Mutating a minibinder against a Nudix hydrolase domain-containing protein from Bacteria candidate phyla

Target sequence: MEHLLTIEEEDVDPGAKPVDPTGFGTREAARAIVLNKKGEVFLLNVSKCGYHKLPGGGVDEGEDISRALERELREEIGCQAEVTGEVGTIIEYRDQRRLKQTSYCYLAKQVGSEQTNALTEEEISEGFELVMAKNIAEAVNILEQDSPNNYEGRFIRLRDLHFLRTVQSSL

Starting binder: VRLHLAPLSDADRAAVYRILARHGRQPDVSNPDVPEVDGLSHEAIGDIRRALRNRGAPELEVERQ

Predicted structure:
């Protein structure tokens, strides 16, 4: 899968000084730009934190990436999806967490009927809600207008915006 | 935050610590039944809860400060 971007602390905090990432923890995550039959894009509004994100989440140790993605989509947006392509990877160095995160992003289509999602306690506490963007261009605009109020949100906005722009530019 | 590990087996506790290490966390284990962890993201908590559910372990109680 193609490497698209590396996001560093200075990209979200212009005054930040470089930190040697040796010894950082590592996390892998699976994400998707999921389109329904109308061409609408599933987003999650992290309403208490001021940003939207793509559905997805962490890949457990030894877990297949496709299973992680299927699990996260069922939990967050309440549907199954068929992967139709690869978008790429983005690496984040979150210095405050001493964390290197690699997100693997796919393009996917909704399959079957929508069902009730099963948000986690943490997602509920952050006010997660499902939002449908009319198309990729609207999804890009939504994230461009976001103003995250927390550390993770500032990385997530840049990351997911870049994934969406990659797909937009290939249309 | 404080993680209430008392209900967890030693093996389940080890799984928690592996995930904390992956998220770059070094918990304060002065009280090994209730380690204290700074800078623990919601993503990390979610990863831990999922790992414990997959193992059939008791639900993790997380005490925010």
């Amino acid at each position: 899968m193609e490497h698209l971007l590396t996001i560093e602390e200075e990209d979200v905090d212009p005054g930040a000084k470089p930190v040697d990432p040796t010894g950082f923890g590592t996390r892998e995550a699976a994400r998707a730009i999921v389109l329904n039959k109308k061409g609408e894009v599933f987003l999650l509004n992290v309403s208490k934190c001021g940003y939207h994100k793509l559905p997805g989440g962490g890949v457990d140790e030894g877990e297949d990436i496709s299973r992680a993605l299927e699990r996260e989509l069922r939990e967050e947006i309440g549907c199954q999806a068929e992967v139709t392509g690869e978008v790429g990877t983005i690496i984040e160095y979150r210095d405050q967490r001493r964390l290197k995160q690699t997100s693997y992003c796919y393009l996917a289509k909704q399959v079957g009927s929508e069902q009730t999602n099963a948000l986690t306690e943490e997602e509920i506490s952050e006010g997660f809600e499902l939002v449908m963007a009319k198309n990729i261009a609207e999804a890009v605009n939504i994230l461009e207008q976001d103003s995250p109020n927390n550390y993770e949100g500032r990385f997530i906005r840049l990351r997911d915006l870049h994934f969406l722009r990659t797909v937009q530019s290939s249309l | 935050v404080r993680l209430h590990l008392a209900p967890l087996s030693d093996a389940d506790r080890a799984a928690v610590y592996r995930i904390l290490a992956r998220h770059g966390r070094q918990p304060d284990v002065s009280n090994p039944d209730v380690p204290e962890v700074d800078g623990l993201s919601h993503e990390a908590i979610g990863d831990i809860r999922r790992a414990l559910r997959n193992r059939g372990a008791p639900e993790l109680e997380v005490e925010r400060q």

All structures and binding effects here are computer predictions, not measurements.

Mutant 1. R25I+E43V+G46K is made on the starting binder, the first baseline. Its loop residue Arg25 hydrogen-bonds to the backbone of target Gln96 and Arg97. In helix 2, Glu43 forms salt bridges with target Arg27 and Arg94, and Gly46 grazes target Glu122. Introduce these mutations and what you get is a large decline in predicted binding. No reliable pose emerges. Isoleucine and valine cannot supply the old polar contacts, a plausible cause, though the mutations are not tested separately.

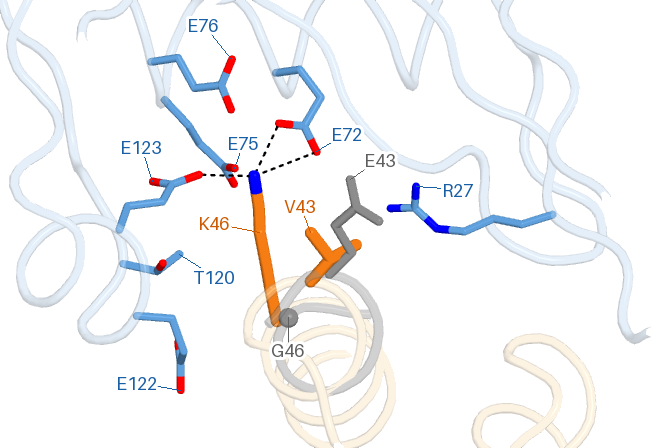
G46K and E43V near target Arg27, Glu72 and Glu122, with old side chains gray, new ones orange and target residues blue. In every panel, a dashed line is a polar contact in that particular model; the discussion ignores those that don't recur across predictions.

Mutant 2. R22N+G24Y+E43W+R49K again changes Glu43. Binder Arg22, in helix 1, pairs with target Glu61 and makes a backbone hydrogen bond with Thr26. Binder Gly24 lightly touches target Gly25, Arg97 and Arg98, while binder Arg49 pairs with Glu121 and Glu122. With this set, the binder ends up binding far worse in the prediction. Its placement is uncertain. Lysine keeps the charge at 49, so lost charges at 22 and 43, or added bulk, are likelier suspects.

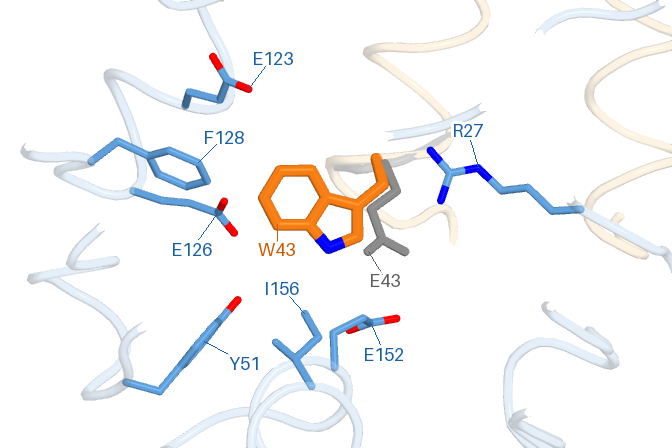
E43W superposed on the baseline pose, near target Arg27, Glu152 and Ile156.

Mutant 3. R18E+R22F+I45L+D47M alters both helices. Binder Arg18 and Arg22 form salt bridges with target Glu61, binder Ile45 rests against Glu122, and binder Asp47 pairs with Arg27. If the binder is edited this way, it is expected to bind much less strongly. The complex is not confidently modelled. An acid at 18 may repel target Glu61, and neither phenylalanine nor methionine can replace a salt bridge.

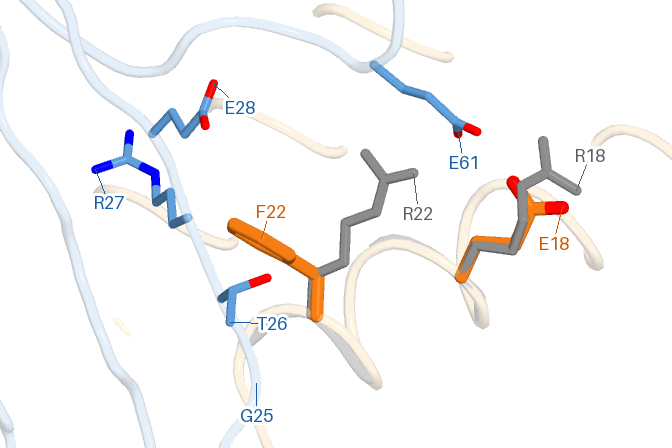
R22F and R18E superposed on the baseline pose, near target Thr26 and Glu61.

Mutant 4. I45M changes only the helix 2 residue lying against target Glu122. Introduce it and what you get is a steep decline in computed binding. There is no dependable pose to inspect. Methionine is also hydrophobic, though longer and unbranched, and the contacts do not explain so large an effect.

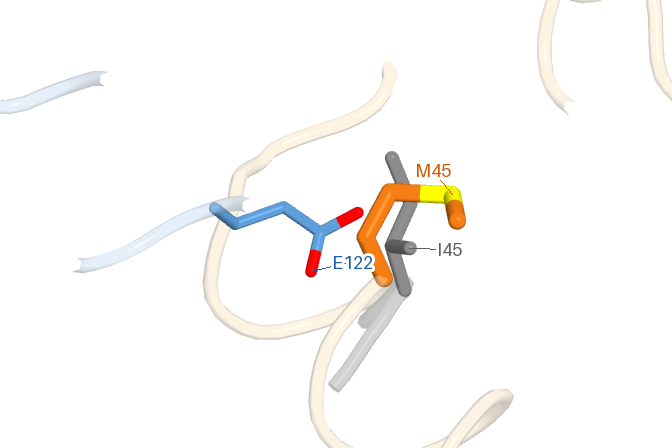
I45M beside target Glu122.

Mutant 5. H42N replaces a helix 2 histidine that sits against target Glu122 and Glu126 and hydrogen-bonds to the latter. As for this mutation, the binder ends up with far worse predicted binding. It has no convincing placement on the target. Asparagine can also donate a hydrogen bond, so the cause is unclear.

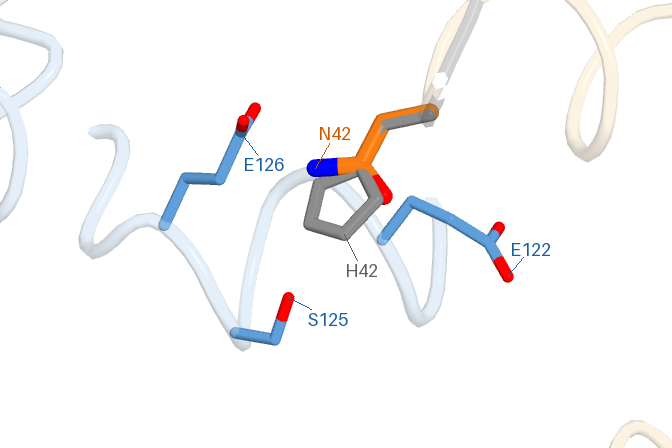
H42N superposed on the baseline pose, near target Glu122, Ser125 and Glu126.

Mutant 6. A21L+E43P+I45V+R50N includes binder Arg50, in helix 2, which pairs with target Asp60 and Glu72, hydrogen-bonds to the Gly58 backbone and lies against the like-charged Arg71. Binder Ala21 just reaches target Gly25, and Glu43 and Ile45 have their starting contacts. With these mutations, the binder is predicted to bind much less strongly. No trustworthy pose results. Removing the charges at 43 and 50 could be responsible, as could a proline disturbing the helix. The starting binder remains the baseline.

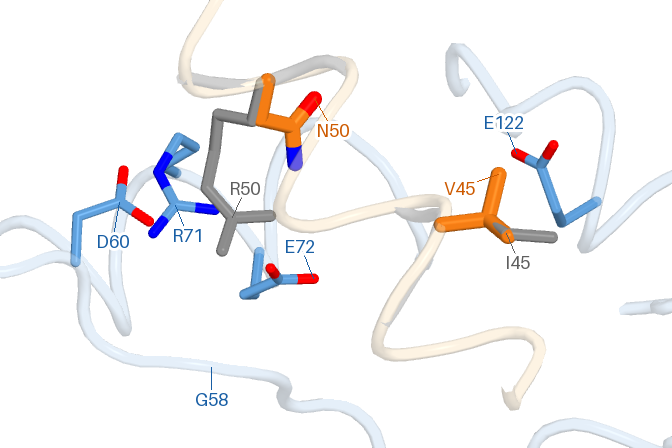
R50N and I45V superposed on the baseline pose, near target Asp60, Glu72 and Glu122.

Mutant 7. Y17H+H23N+H42N combines the change at His42, beside target Glu122 and Glu126, with two in helix 1. Binder Tyr17 has no steady target contact, and His23 leans on target Arg27. Introduce these and what you get is an improvement in predicted binding, so all three enter the baseline. Asn42 keeps the histidine's contacts, His17 stays off the target, and Asn23 brushes target Arg27, Arg97 and Leu99. Binder Arg64 gains a salt bridge to Glu122, and Gly39 a backbone hydrogen bond to Arg97. Binder Arg25 loses its bond to Gln96, while Glu43 loses Arg27 and nears the like-charged Glu152. Since H42N alone fares badly, the gain appears to need one or both helix 1 mutations.

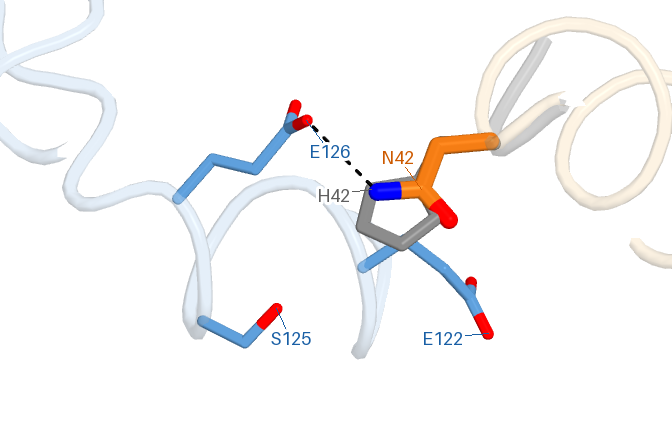
H42N among target Glu122, Ser125 and Glu126.

Mutant 8. L8Y+S30R+I45M+E59P changes Ile45, next to target Glu122, and three binder loop residues without steady target contacts. As for this combination, the binder ends up binding better in the prediction, and it becomes the baseline. Met45 lies against Glu122, and the new loop residues still make no lasting contact. Binder Arg53 gains a salt bridge with target Glu75 and Arg18 now nestles against Glu61, while Gly39 loses its hydrogen bond. I45M is harmful on the starting binder, so its effect seems to depend on the surrounding sequence. No single mutation can be credited.

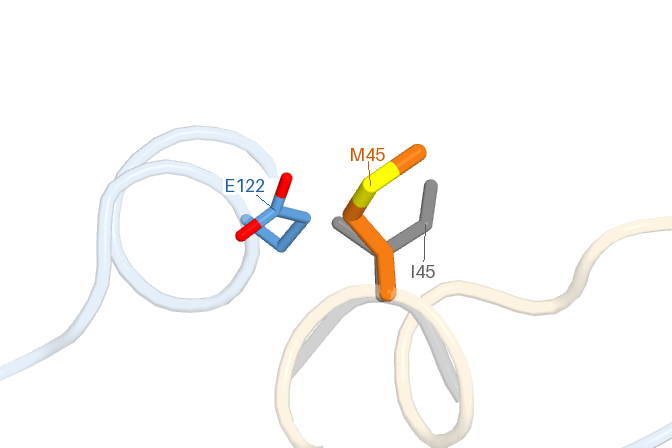
I45M and target Glu122.

Mutant 9. R50I replaces the arginine that engages target Gly58, Asp60 and Glu72 while lying close to Arg27 and Arg71. If the binder is edited by R50I, it is expected to bind much less strongly. The pose changes, and Ile50 meets target Leu5, Asp11 and Leu158 instead. This suggests that the long, positive side chain anchors the binder at the acidic pocket, despite the like charges nearby.

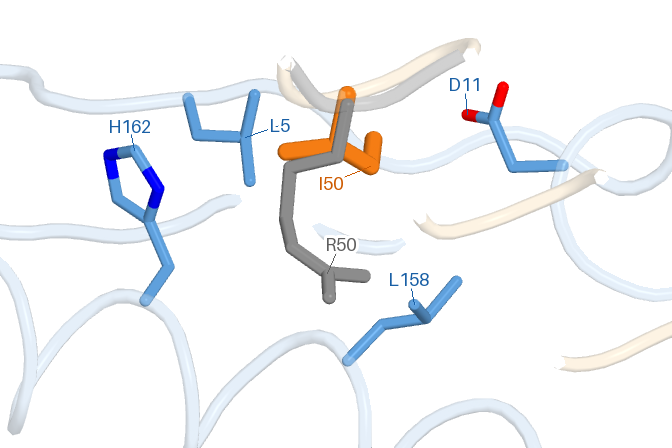
R50I near target Leu5, Asp11 and Leu158, with the baseline binder superposed on the mutant pose.

Mutant 10. N23M+G39A+E43Q+R64P changes Glu43, now paired with target Arg94 and close to Glu152. The other binder residues make only glancing contacts in this baseline: Asn23 with target Arg27, Arg97 and Leu99, Gly39 with Arg97, and Arg64 with Glu122. Introduce the set and what you get is a large fall in computed binding. The pose cannot be assigned with confidence. Glutamine has the shape of glutamate without its charge, which points toward the Arg94 salt bridge, although the other mutations may contribute.

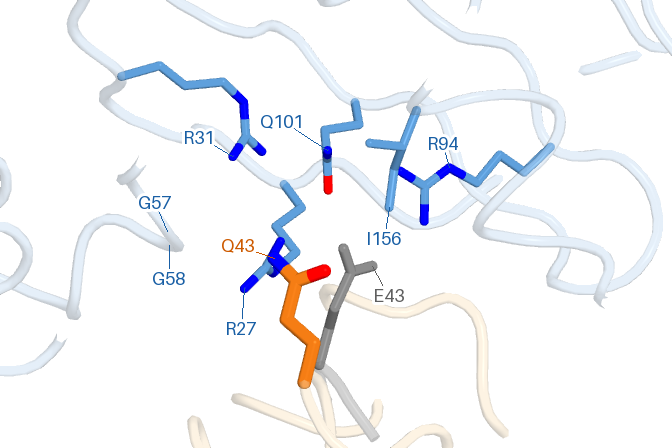
E43Q superposed on the baseline pose, near target Arg27, Arg94 and Gln101.

Mutant 11. E43K reverses the charge facing target Arg94 and Glu152. With this mutation, the binder ends up binding far worse by prediction. No reliable complex is obtained. Lysine might suit Glu152, but it would also face target Arg94 and Arg27. This isolated change suggests that the arginines dominate and favor an acidic partner.

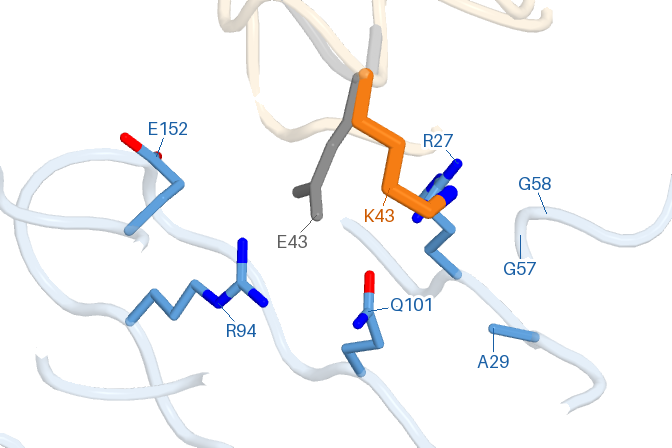
E43K superposed on the baseline pose, near target Arg27, Arg94 and Glu152.

Mutant 12. R25Q+V34E+D38A alters the binder loop between the helices. Arg25 lies along target Arg97 and hydrogen-bonds to its backbone, whereas Val34 and Asp38 have no steady target contact. Edited this way, the binder is predicted to bind much less strongly. Gln25 only skims Arg97, and Glu34 and Ala38 stay clear of the target. Binder Arg18 loses its close fit against Glu61. Gly39 regains its bond to Arg97 and Glu43 moves away from Glu152, without rescuing the result. Glutamine may be too short to replace Arg25, though the other mutations could reshape the loop.

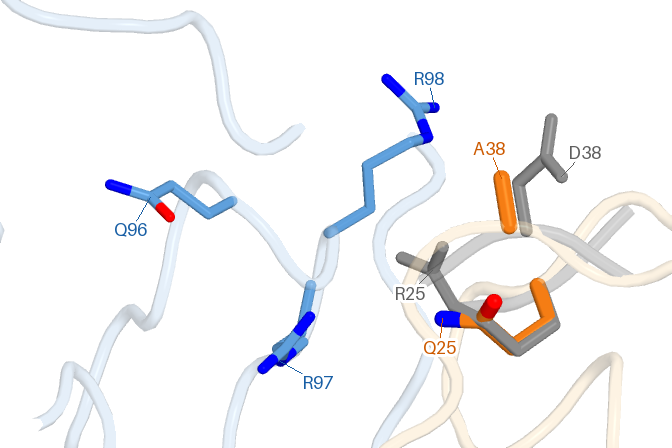
R25Q and D38A, with target Gln96, Arg97 and Arg98.

Mutant 13. I19V trims a helix 1 residue that has no steady target contact. Introduce it and what you get is an improvement in predicted binding, and it joins the baseline. Val19 also stays away from the target. The contacts offer no explanation, though a shift in the binder's internal packing is possible.

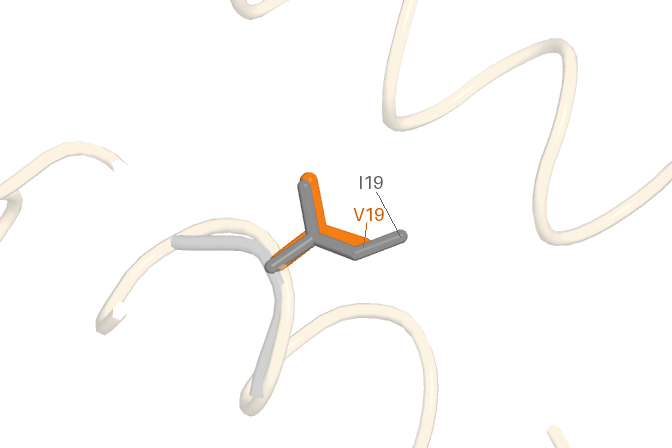
I19V, with no target residue close enough to be drawn.

Mutant 14. R18Y+R22S+N42F+E43D changes Arg18, paired with target Glu61, and Arg22, which now keeps only its backbone bond to Thr26. Binder Asn42 hydrogen-bonds to target Glu126, and Glu43 pairs with Arg94. As for these mutations, the binder ends up with far worse modelled binding. Its position is unresolved. Tyrosine removes a charge, phenylalanine removes a hydrogen-bond donor, and aspartate may not reach Arg94. Any of these could matter.

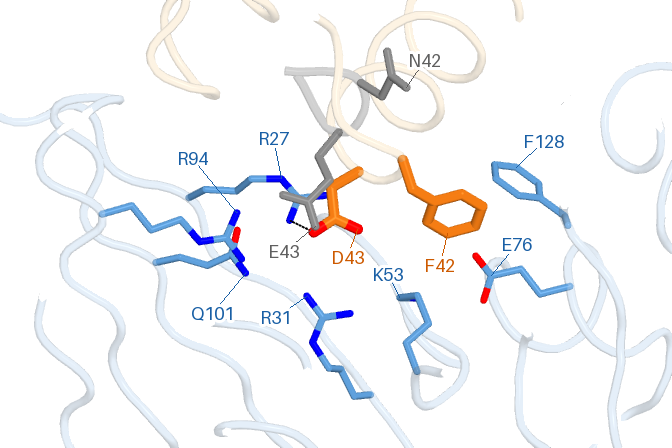
E43D and N42F, with target Arg27, Arg94 and Phe128.

Mutant 15. E43M+R49K+R64L replaces binder residues that all form salt bridges in this baseline: Glu43 with target Arg94, Arg49 with Glu121 and Glu122, and Arg64 with Glu122. If the binder is so edited, it is expected to bind much less strongly. Lys49 preserves the arginine's contacts, but Met43 merely rests on target Arg27 and Leu64 has no steady partner. Binder Arg50 also loses its bonds to Gly58 and Glu72, and Arg53 its bridge to Glu75. Removing the charges at 43 and 64 may loosen the hold of helix 2 as a whole.

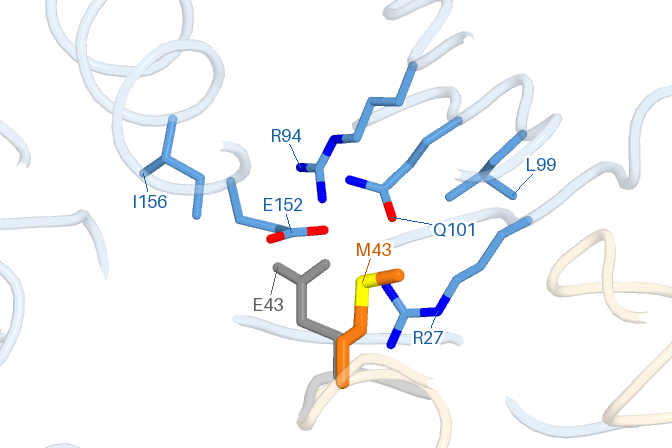
E43M near target Arg27, Arg94 and Leu99.

Mutant 16. R18N+R22L+G24I+R50N changes the binder's partners for target Glu61 (Arg18), Thr26 (Arg22), and Asp60 and Glu72 (Arg50), along with the lightly touching Gly24. Introduce these and what you get is a sharp decline in predicted binding. No credible pose is found. Asparagine at 50 lacks arginine's charge and reach, consistent with R50I, but the accompanying mutations may add to the loss.

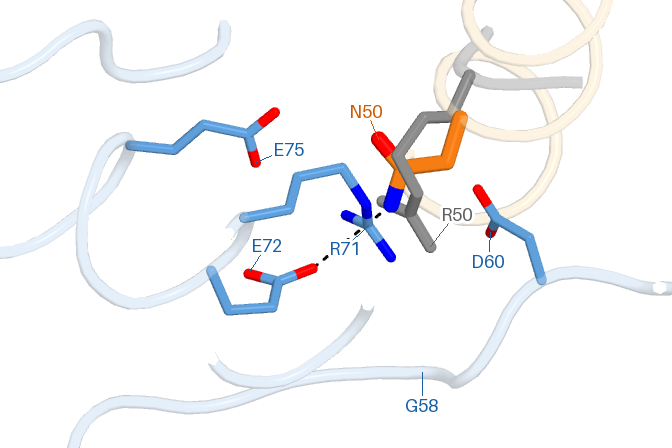
R50N near target Gly58, Asp60 and Glu72.

The best design is mutant 13, carrying L8Y+Y17H+I19V+H23N+S30R+H42N+I45M+E59P. It is predicted to bind far better than the starting binder, with a confidently modelled interface.

Final binder: VRLHLAPYSDADRAAVHRVLARNGRQPDVRNPDVPEVDGLSNEAMGDIRRALRNRGAPPLEVERQ

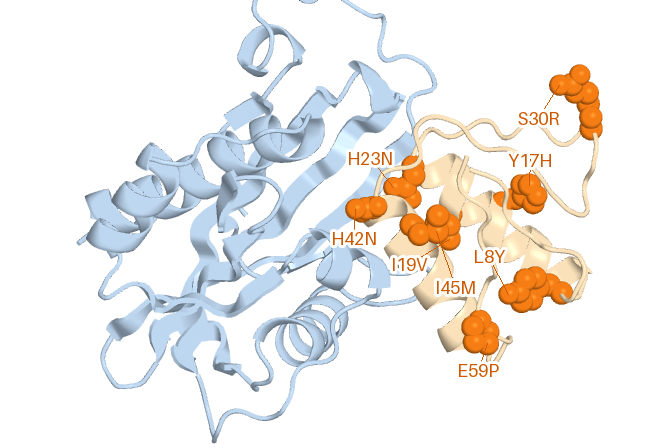
The final complex, with the target pale blue, the binder pale orange and side chains that differ from the start shown as orange spheres.

For this target, the predictions favor matched charges, mostly along binder helix 2. The clearest preferences are Arg50, facing target Asp60 and Glu72, and Glu43, facing target Arg94. Positive side chains at binder positions 18, 49, 53 and 64 meet target Glu61, Glu121 and Glu122, Glu75, and Glu122, respectively, while binder Asp47 meets Arg27. Binder Arg25 and the backbone of residue 22 bond to the target backbone at Arg97 and Thr26, and binder Asn54 bonds to Asp60. These roles rest on modelled contacts or combined mutations, so they are less certain.

A hydrogen-bond donor at binder position 42 suits target Glu126, and a hydrophobic residue at 45 fits against Glu122, but Asn42 and Met45 are favored only in company with other mutations. The predictions disfavor reversing the charge at 43, putting isoleucine at 50, and stripping several salt bridges at once. They favor keeping the charged contacts and varying positions away from the interface, since every improved mutant includes such a change.